# Computed redesign of a minibinder against a bacterial replicative DNA helicase

The target is the bacterial replicative DNA helicase, in a sequence that may cover only one of its domains.

Target: MILSSPIYKLKRRAKLLARDNDIRLHEALNQIATKEGFKDWSHLASNYSKSTPAMEIMRQVSSGDMVLIGARPGHGKTLLGLELTALAEKINRTGYVFTLDYNETDVWDRFEKLGFNPRDSSRSVVVDTSDNICAAHIIERLAGAPDDALVVVDYLQLLDQRRSNPPLDEQVRALKKFATEHGAIVVMISQIDRTFELSSGGLPTIDDIRLPNSVDLSLFDKMCFLNDGEIQIEMAA

Starting minibinder, 71 residues: MNYMLELIVRDSGGRVTLRIDRFIRDYDPESDEYESLIDYVKERYSKRIENADVVVNVYKDGFLEKTIRIR

Predicted complex (target, then binder):
């Protein structure tokens, strides 16, 4: 189950509920938990530690968001993108994954490892492994789609590898404009610099991501950084 | 133990201009983890914290444990 809000916000609601209705806190907590679909607060709390980084990100995103995700190199970043794509239906969106790293068979094999069956969710998930993926390709592919898309690009630095493709900064602007105009959520997965792995550890920052200086970082409504199950979500206004 | 550090920056009008949620597993409450978050914000978002209120809320397993006011 995915919580409607982070646990700490649910607890704030419970404290307010208890005060406003002159009931004990544990009674208020149980009422909140029941509304969230759990038997009681103990049942809800025991499932809290089962949240994945993808689930935490999904709770924060809003219509029109451009989201940057910085994660360590390796197989884990691809699973994150696929998990986000599969979770799109939980927020009533069709998930699209555009990948330059994997063919369609590889993507479906990885969905299976996540416990997601593409046949049961054929309208919920669209996989595009085209060799010509760029901002224009993504926008064209979505031109006839329902509004309410969640788009995952794996990964950002590959969008301008072909000489015929526009500079990366132009592509990011085009995708943000598309997201705003169509109410889409566009998630761009980025590699972090390998030298981060040689540092003292902790969460990466924007300085650990290889981006051209011309890319306007203010276009990213949310920036997420991941390391070993820890996550930081930044939301600058 | 599951901790969440919520850093909130408010301008002089009370409007939230920055929020950072950091989710930490196996957090040591004796550690200086919130200080590393504050140092990060001072380095990365120095302009946003000028003349602003900066607060860090520390949540343990979803309960607010303490609020740290930064100046």
């Amino acid at each position: 189950m995915i919580l409607s809000s982070p646990i700490y916000k649910l607890k704030r609601r419970a404290k307010l509920l208890a005060r406003d209705n002159d009931i004990r806190l544990h009674e208020a907590l149980n009422q909140i938990a029941t509304k969230e679909g759990f038997k009681d607060w103990s049942h809800l709390a025991s499932n809290y530690s089962k949240s994945t980084p993808a689930m935490e990100i999904m709770r924060q995103v809003s219509s029109g968001d451009m989201v940057l995700i910085g994660a360590r190199p390796g197989h884990g970043k691809t699973l994150l993108g696929l998990e986000l794509t599969a979770l799109a239906e939980k927020i009533n969106r069709t998930g699209y994954v555009f990948t330059l790293d994997y063919n369609e068979t590889d993507v479906w094999d990885r969905f299976e490892k996540l416990g997601f069956n593409p046949r049961d969710s054929s309208r919920s998930v669209v996989v595009d492994t085209s060799d010509n993926i760029c901002a224009a390709h993504i926008i064209e592919r979505l031109a006839g789609a329902p509004d309410d898309a969640l788009v995952v690009v794996d990964y950002l630095q590959l969008l301008d590898q072909r000489r015929s493709n526009p500079p990366l900064d132009e592509q990011v602007r085009a995708l943000k404009k598309f997201a705003t105009e169509h109410g889409a959520i566009v998630v761009m997965i980025s590699q972090i610099d390998r030298t981060f792995e040689l540092s003292s550890g902790g969460l990466p920052t924007i300085d650990d991501i290889r981006l051209p200086n011309s890319v306007d970082l203010s276009l990213f409504d949310k920036m997420c950084f991941l390391n070993d199950g820890e996550i930081q979500i930044e939301m600058a206004a | 133990m599951n901790y969440m550090l919520e850093l909130i920056v408010r301008d002089s009008g009370g409007r939230v201009t920055l929020r950072i949620d950091r989710f930490i597993r196996d957090y040591d409450p004796e550690s200086d983890e919130y200080e590393s978050l504050i140092d990060y914000v001072k380095e990365r978002y120095s302009k946003r914290i000028e003349n602003a209120d900066v607060v860090v809320n520390v949540y343990k397993d979803g309960f607010l444990e303490k609020t740290i006011r930064i100046r």

Every structure and every effect on binding reported here was predicted by computer, and none was measured.

## 1. I20S/Y40F

The first design makes two replacements in the starting binder, I20S in strand 2 and Y40F in helix 1. It is predicted to impair binding severely, so the starting binder remains the best design so far. In that binder, I20 packs against target Q232 and E234, while Y40 packs against target T205 and E234 and hydrogen-bonds to E234. With both replacements, the model no longer settles on a reliable bound pose. Serine offers less nonpolar surface than isoleucine, and phenylalanine lacks the hydroxyl of tyrosine, so either loss may contribute; the pair cannot separate them.

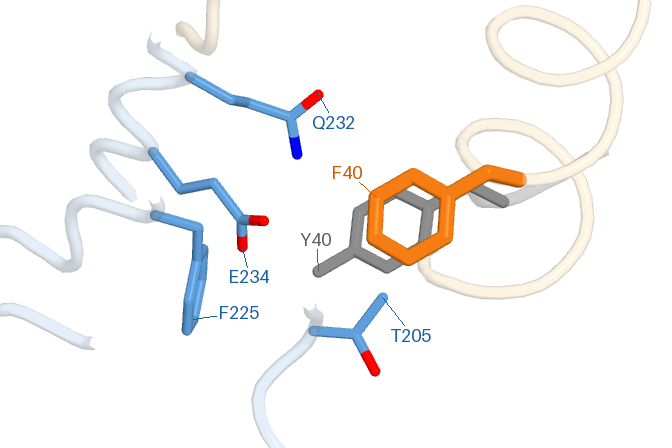
Close-up of Y40F laid onto the earlier design's pose, with target residues T205, F225, Q232 and E234; the old side chain is gray, the new one orange and the target blue. Dashes in these pictures mark polar contacts in a single prediction; the discussion ignores those that don't recur across predictions.

## 2. R19M/F63W

This design combines R19M in strand 2 with F63W in strand 4. It ranks far worse than the starting binder, which is kept. R19 hydrogen-bonds to target Y8 and packs against target M235, and its backbone pairs with that of M235. It also sits near target K9, a like charge that should count against it. F63 packs against target K11. No trustworthy pose emerges for the double replacement. Methionine cannot form the polar contact that arginine makes with Y8, which probably hurts, although the effect of F63W is not isolated.

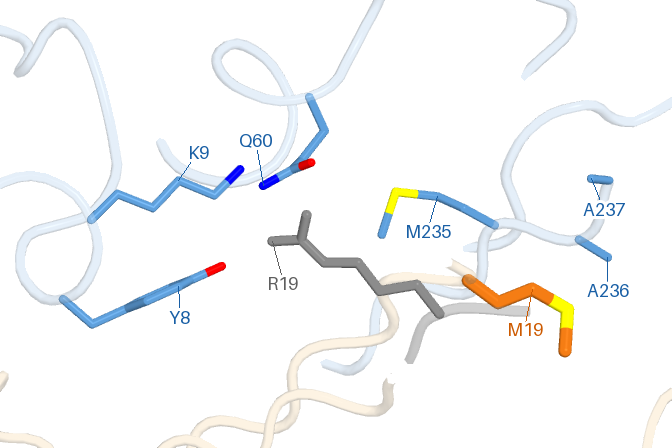
Close-up of R19M laid onto the earlier design's pose, with target residues Y8, K9, Q60, M235, A236 and A237.

## 3. R19M/Y59F

Here R19M is paired with a different replacement, Y59F in strand 3. By the score the design is far inferior to the starting binder, which stays in place. Y59 packs against target Y8 and hydrogen-bonds to target R12, and phenylalanine has no hydroxyl with which to keep that bond. Once again the predicted pose is unreliable. R19M has now appeared with two different partners and a large predicted loss each time. That points towards a need for R19, but does not prove it, since the replacement was never tried alone.

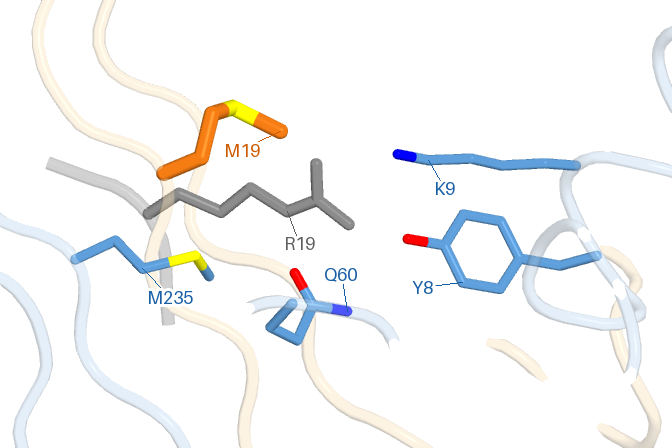
Close-up of R19M laid onto the earlier design's pose, with target residues Y8, K9, Q60 and M235.

## 4. E6K/K60M

The replacements are E6K in strand 1 and K60M in strand 3. Together they are expected to reduce affinity, and the starting binder is retained. E6 hydrogen-bonds to target Y8; K6 makes no lasting contact with the target. K60 had no such contact to begin with, whereas M60 packs against target Y8. The binder also shifts in its pose. One contact with Y8 is therefore exchanged for another, and the nonpolar one may not make up for the lost hydrogen bond.

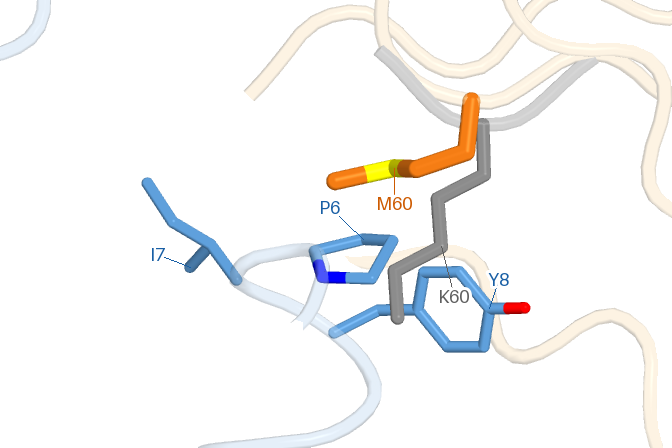
Close-up of K60M, with the old binder laid onto the new pose and target residues P6, I7 and Y8.

## 5. R48G/I24A

This design carries I24A near the end of strand 2 and R48G in helix 1. It is predicted to diminish binding by a large margin, and neither replacement is carried forward. I24 only grazes target E230. R48 does more: it packs against target A236, and its side chain hydrogen-bonds to the backbone of target A237. The model gives no dependable pose for the variant. Glycine has no side chain to make either of R48's contacts, a plausible source of the loss, but I24A may share in it.

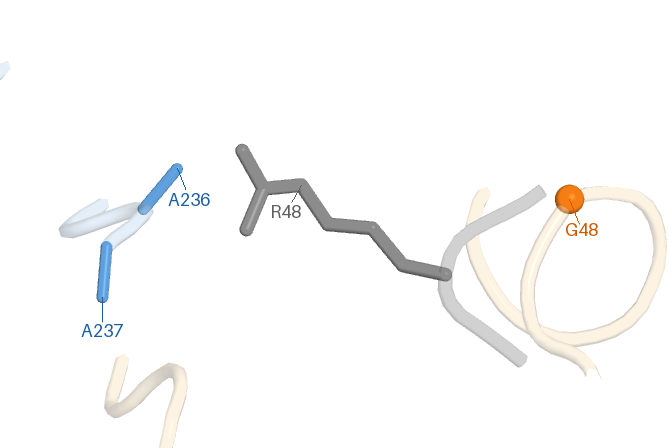
Close-up of R48G laid onto the earlier design's pose, with target residues A236 and A237.

## 6. L37S/Y45L

Two helix 1 residues change, L37 to serine and Y45 to leucine. The design ranks far below the starting binder, which remains the reference. L37 has only a marginal contact with target Q232. Y45 packs against target E234 and hydrogen-bonds to it. The variant's pose cannot be trusted, so no replacement contacts can be read from it. Leucine can still fill space but cannot hydrogen-bond through its side chain, which may leave E234 less well satisfied. The contribution of L37S remains unknown.

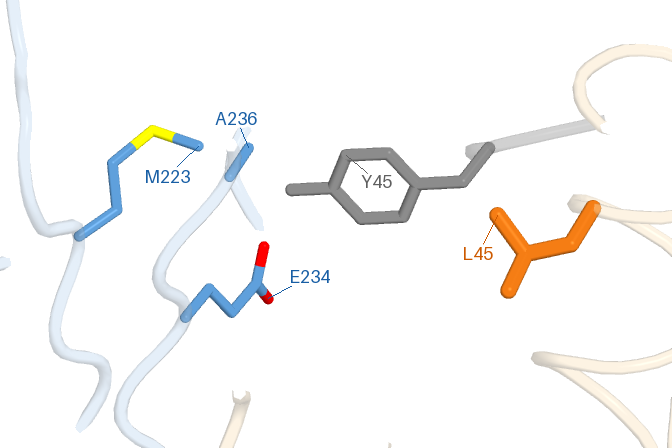
Close-up of Y45L laid onto the earlier design's pose, with target residues M223, E234 and A236.

## 7. R25E/G62Q

This design places R25E in the loop after strand 2 and G62Q in the loop before strand 4. Its predicted binding is essentially level with that of the starting binder, and the replacements are not adopted. R25 lightly touches target G229 and E230; E25 keeps only the touch on G229. G62 sits loosely near target I7, Y8 and K11, while Q62 approaches only R59 of the target. Elsewhere, binder M1 gains packing against target P53 and I231, and F23 against target I233. These gains may offset the weaker loop contacts.

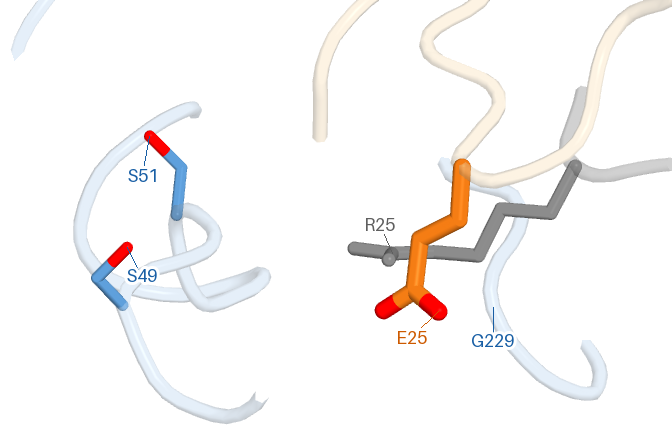
Close-up of R25E, with target residues S49, S51 and G229.

## 8. D21L/I24Y

Both replacements lie in strand 2: D21L and I24Y. The design is predicted to improve binding over the starting binder and becomes the best design so far, so L21 and Y24 are carried forward. D21 touches the target only through a backbone hydrogen bond with I233. L21 keeps that bond and adds packing against target Q60 and M235. Y24 packs against target E230, which I24 merely grazed. R19 now hydrogen-bonds to target Q60 and F23 packs against target I233, while R48 loses its packing on A236. A nonpolar side chain beside M235 probably suits the site better than a charged one, though the two replacements are not separated.

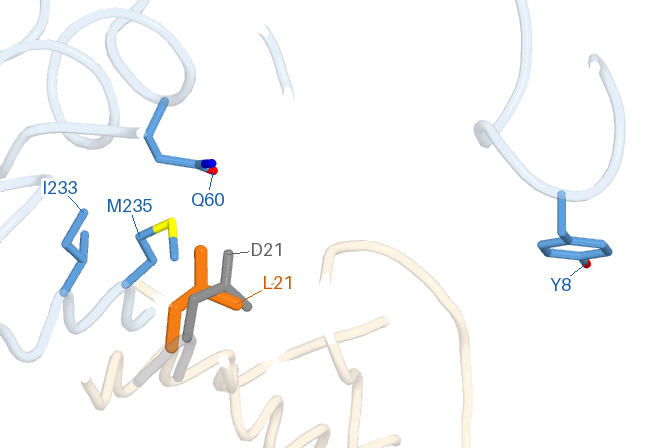
Close-up of D21L, with target residues Y8, Q60, I233 and M235.

## 9. R22K

A single replacement, R22K in strand 2, is made in the design carrying L21 and Y24. It ranks better and becomes the new reference, so K22 is kept. R22 packs against target L203 and Q232 and hydrogen-bonds to Q232. K22 retains the packing but not the hydrogen bond. R48 recovers its packing against target A236. Both side chains are long and positively charged, and the listed contacts do not clearly explain why lysine should be preferred.

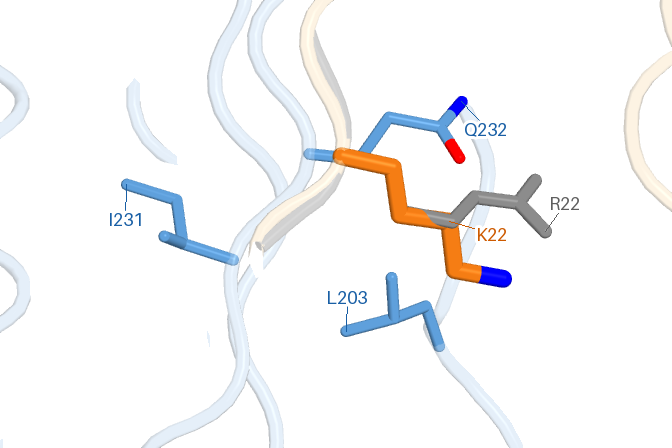
Close-up of R22K, with the old binder laid onto the new pose and target residues L203, I231 and Q232.

## 10. M4K

The replacement is M4K in strand 1. It is predicted to impair binding, and M4 is retained. In the best design so far, M4 has no lasting contact with the target. K4 forms a salt bridge with target E56, and Y24 gains packing against target E230. On contacts alone this looks like a gain, so they do not account for the lower rank. The trial is a useful warning: a new salt bridge in a model does not guarantee stronger predicted binding.

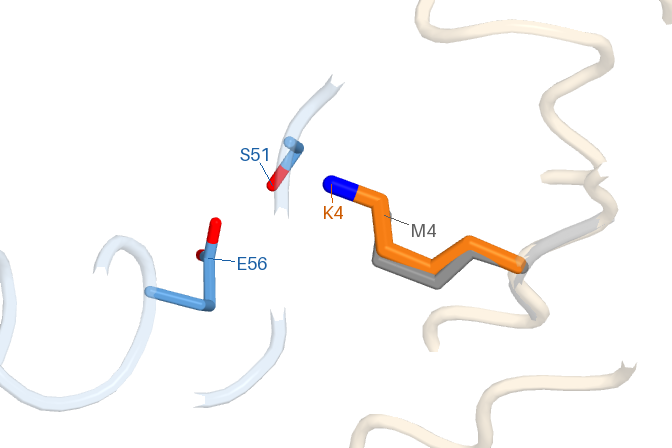
Close-up of M4K, with the old binder laid onto the new pose and target residues S51 and E56.

## 11. R25H/E30D

Two loop residues are replaced, R25 by histidine and E30 by aspartate. The design scores about the same as the best so far and is not carried forward. R25 uses its side chain to hydrogen-bond to the backbone of target D228, and its own backbone to hydrogen-bond to target E230. H25 instead packs against target A45 and G229 and hydrogen-bonds through its side chain to the backbone of G229. Neither E30 nor D30 holds a contact with the target. One set of polar loop contacts seems to stand in for another.

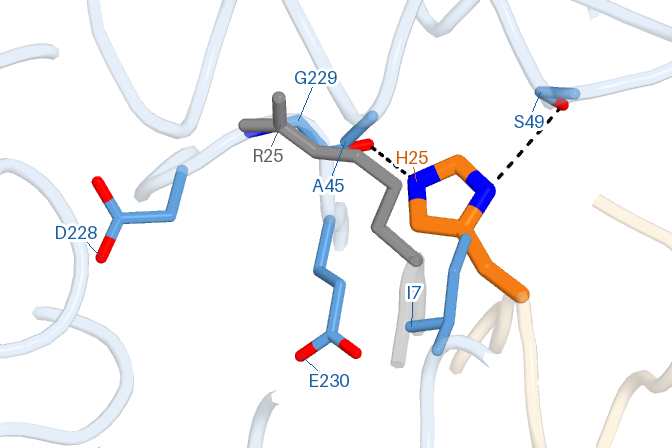
Close-up of R25H, with target residues A45, S49, D228, G229 and E230 among those drawn.

## 12. Y34R

This design replaces Y34, in helix 1, with arginine. No meaningful change in affinity is expected, and Y34 stays. Neither side chain makes a lasting contact with the target. Exchanging an aromatic residue for a charged one is a substantial chemical change, yet away from the interface it has little to act on, which agrees with the flat result.

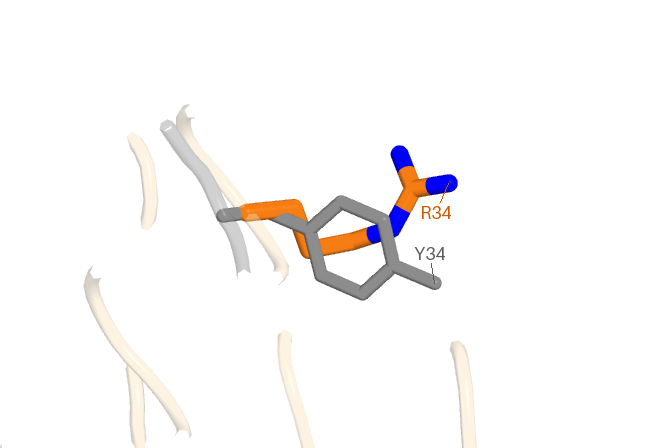
Close-up of Y34R, where no target residue is close enough to be drawn.

## 13. K22R/Y24L

Two strand 2 positions are revisited, with K22R restoring the original arginine and Y24L introducing leucine. The result is neutral by the score, and K22 and Y24 are kept. R22 packs against target L203 and regains a hydrogen bond to Q232, but gives up its packing there. L24 packs against target E230, which Y24 only brushes in the best design so far. R19 loses its hydrogen bond to target Q60. The exchanged contacts may roughly cancel. Leucine appears tolerated at 24 in this pairing.

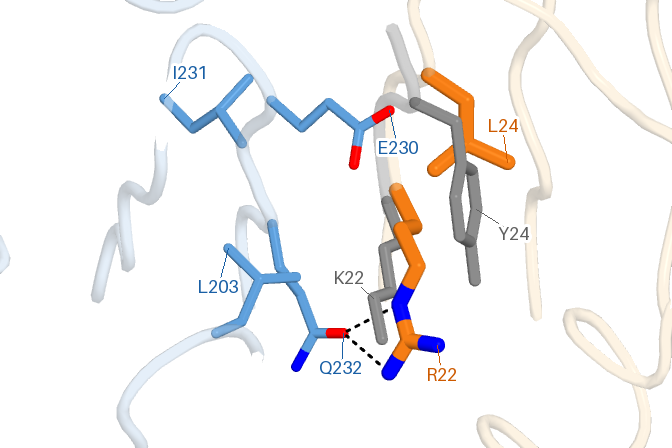
Close-up of K22R and Y24L, with target residues L203, E230, I231 and Q232.

## 14. F23I

F23I is tried alone in strand 2. Predicted binding barely moves, so F23 remains for now. F23 packs against target E56, I231 and I233, and its backbone pairs with that of I231. I23 preserves the backbone pairing and the packing on E56 only. Around it, Y24 packs against target E230, and R25 packs against target P53 and hydrogen-bonds to the backbone of S51. K22 loses its packing on L203 and Q232, and R48 its packing on A236. Isoleucine is smaller than phenylalanine, but the redistributed contacts may compensate.

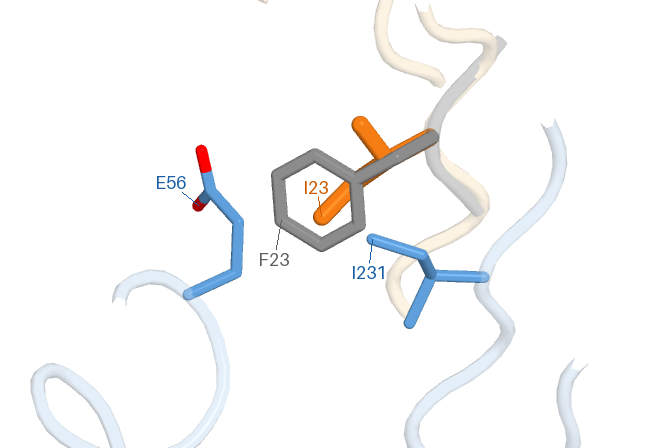
Close-up of F23I, with the old binder laid onto the new pose and target residues E56 and I231.

## 15. F23I/R25F

F23I returns, now joined by R25F in the neighbouring loop. The pair is predicted to boost binding and gives a new best design, so I23 and F25 are carried forward. I23 packs against target E56 and I231 and keeps its backbone bond with I231. F25 gives up R25's side-chain bond to the D228 backbone, but packs against target S51, T52, P53, E56, G229, E230 and I231, and its backbone pairs with that of G229. Y24 packs against target E230, and Y27 hydrogen-bonds to it. Since F23I alone was neutral, the large nonpolar ring at 25 probably matters, perhaps only in combination with I23.

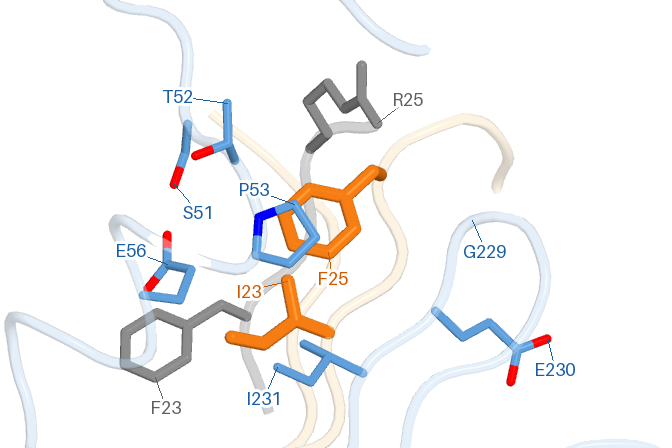
Close-up of R25F and F23I, with target residues S51, T52, P53, E56, G229, E230 and I231.

## 16. D28E

D28E lengthens an acidic side chain in the loop between strand 2 and helix 1. The design is predicted to bind about as well as the best so far, and D28 is kept. Neither residue holds a contact with the target. The charge is unchanged and the size differs only modestly, so a neutral outcome is unsurprising.

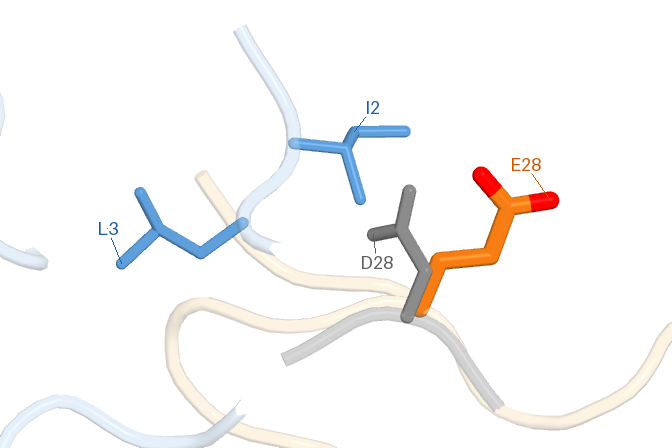
Close-up of D28E, with the old binder laid onto the new pose and target residues I2 and L3.

## 17. I23T/R48Y

The replacements are I23T in strand 2 and R48Y in helix 1. Their combined effect is predicted to be negligible, and I23 and R48 stay. T23 keeps the backbone bond with target I231 but loses the packing on E56 and I231. Y48 still packs against target A236 without R48's hydrogen bond to the A237 backbone. Y40 also loses its packing on target T205, while E30 gains a salt bridge with target R12. That new charge pairing may offset some of the losses.

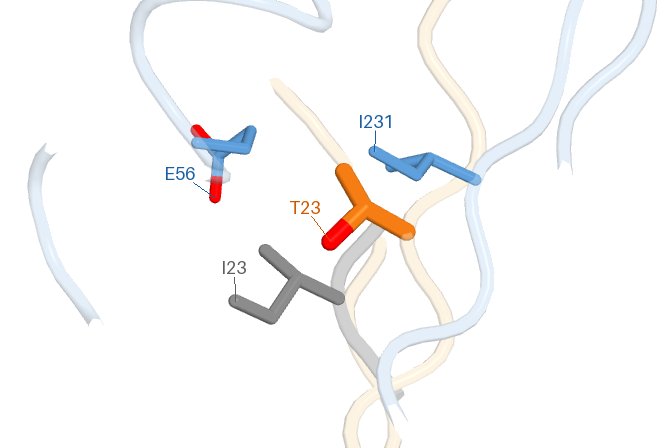
Close-up of I23T, with target residues E56 and I231.

## Final design

The best design overall carries D21L/R22K/F23I/I24Y/R25F and is predicted to bind far better than the starting binder.

Final binder: MNYMLELIVRDSGGRVTLRILKIYFDYDPESDEYESLIDYVKERYSKRIENADVVVNVYKDGFLEKTIRIR

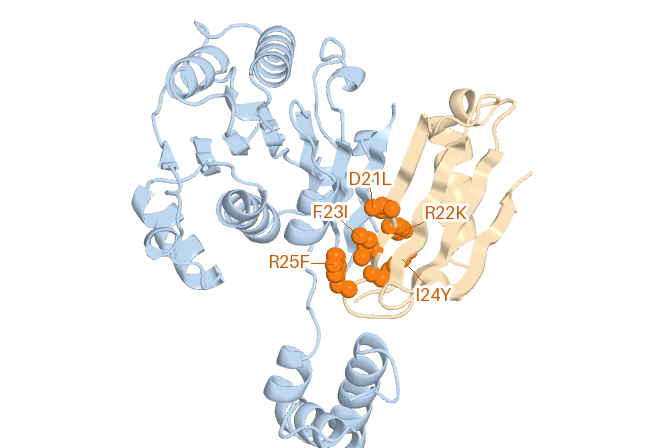
The whole final complex, with the target pale blue, the binder pale orange and the side chains that differ from the start shown as orange spheres.

## What this target wants from a binder

The predictions favor a binder strand lying along the target's 229–237 stretch. In the final design, the backbones of T17, R19, L21, I23 and F25 pair with those of target A237, M235, I233, I231 and G229. Side chains can change at 21 and 23 without breaking this pairing, so those positions are open to tuning.

Along that strand, position 21 favors a nonpolar side chain, such as leucine, that can reach target Q60 and M235, although D21L was tested only with I24Y. Position 25 favors a large aromatic side chain against target P53 and I231: glutamate and histidine were neutral there, while phenylalanine won alongside F23I. Position 23 is tolerant, with phenylalanine, isoleucine and threonine giving similar predictions in the settings tried. Position 22 accepts a long, positively charged side chain; lysine did better alone, but the return to arginine with Y24L was neutral. At 24, tyrosine and leucine both look acceptable.

The safer course is to keep R19, which contacts target M235 and Q60, and I20, which packs on target Q232 and E234. In helix 1, Y40 and Y45 both pack on and hydrogen-bond to target E234, favoring side chains that combine bulk with a polar group. Replacements at all four positions accompanied large predicted losses, but always in pairs, so the individual blame is unsettled. R48 is less clear-cut: glycine appeared in a design that fared far worse, tyrosine in a neutral one.

What to avoid, on these predictions, is lysine at 4, which ranked worse despite its salt bridge, and the E6K/K60M pair. Changes at 28 and 34, away from the target, bring little either way. Contact counts alone are a poor guide; a replacement is most promising when its size and polarity suit the target residues beside it and the rest of the interface stays in place.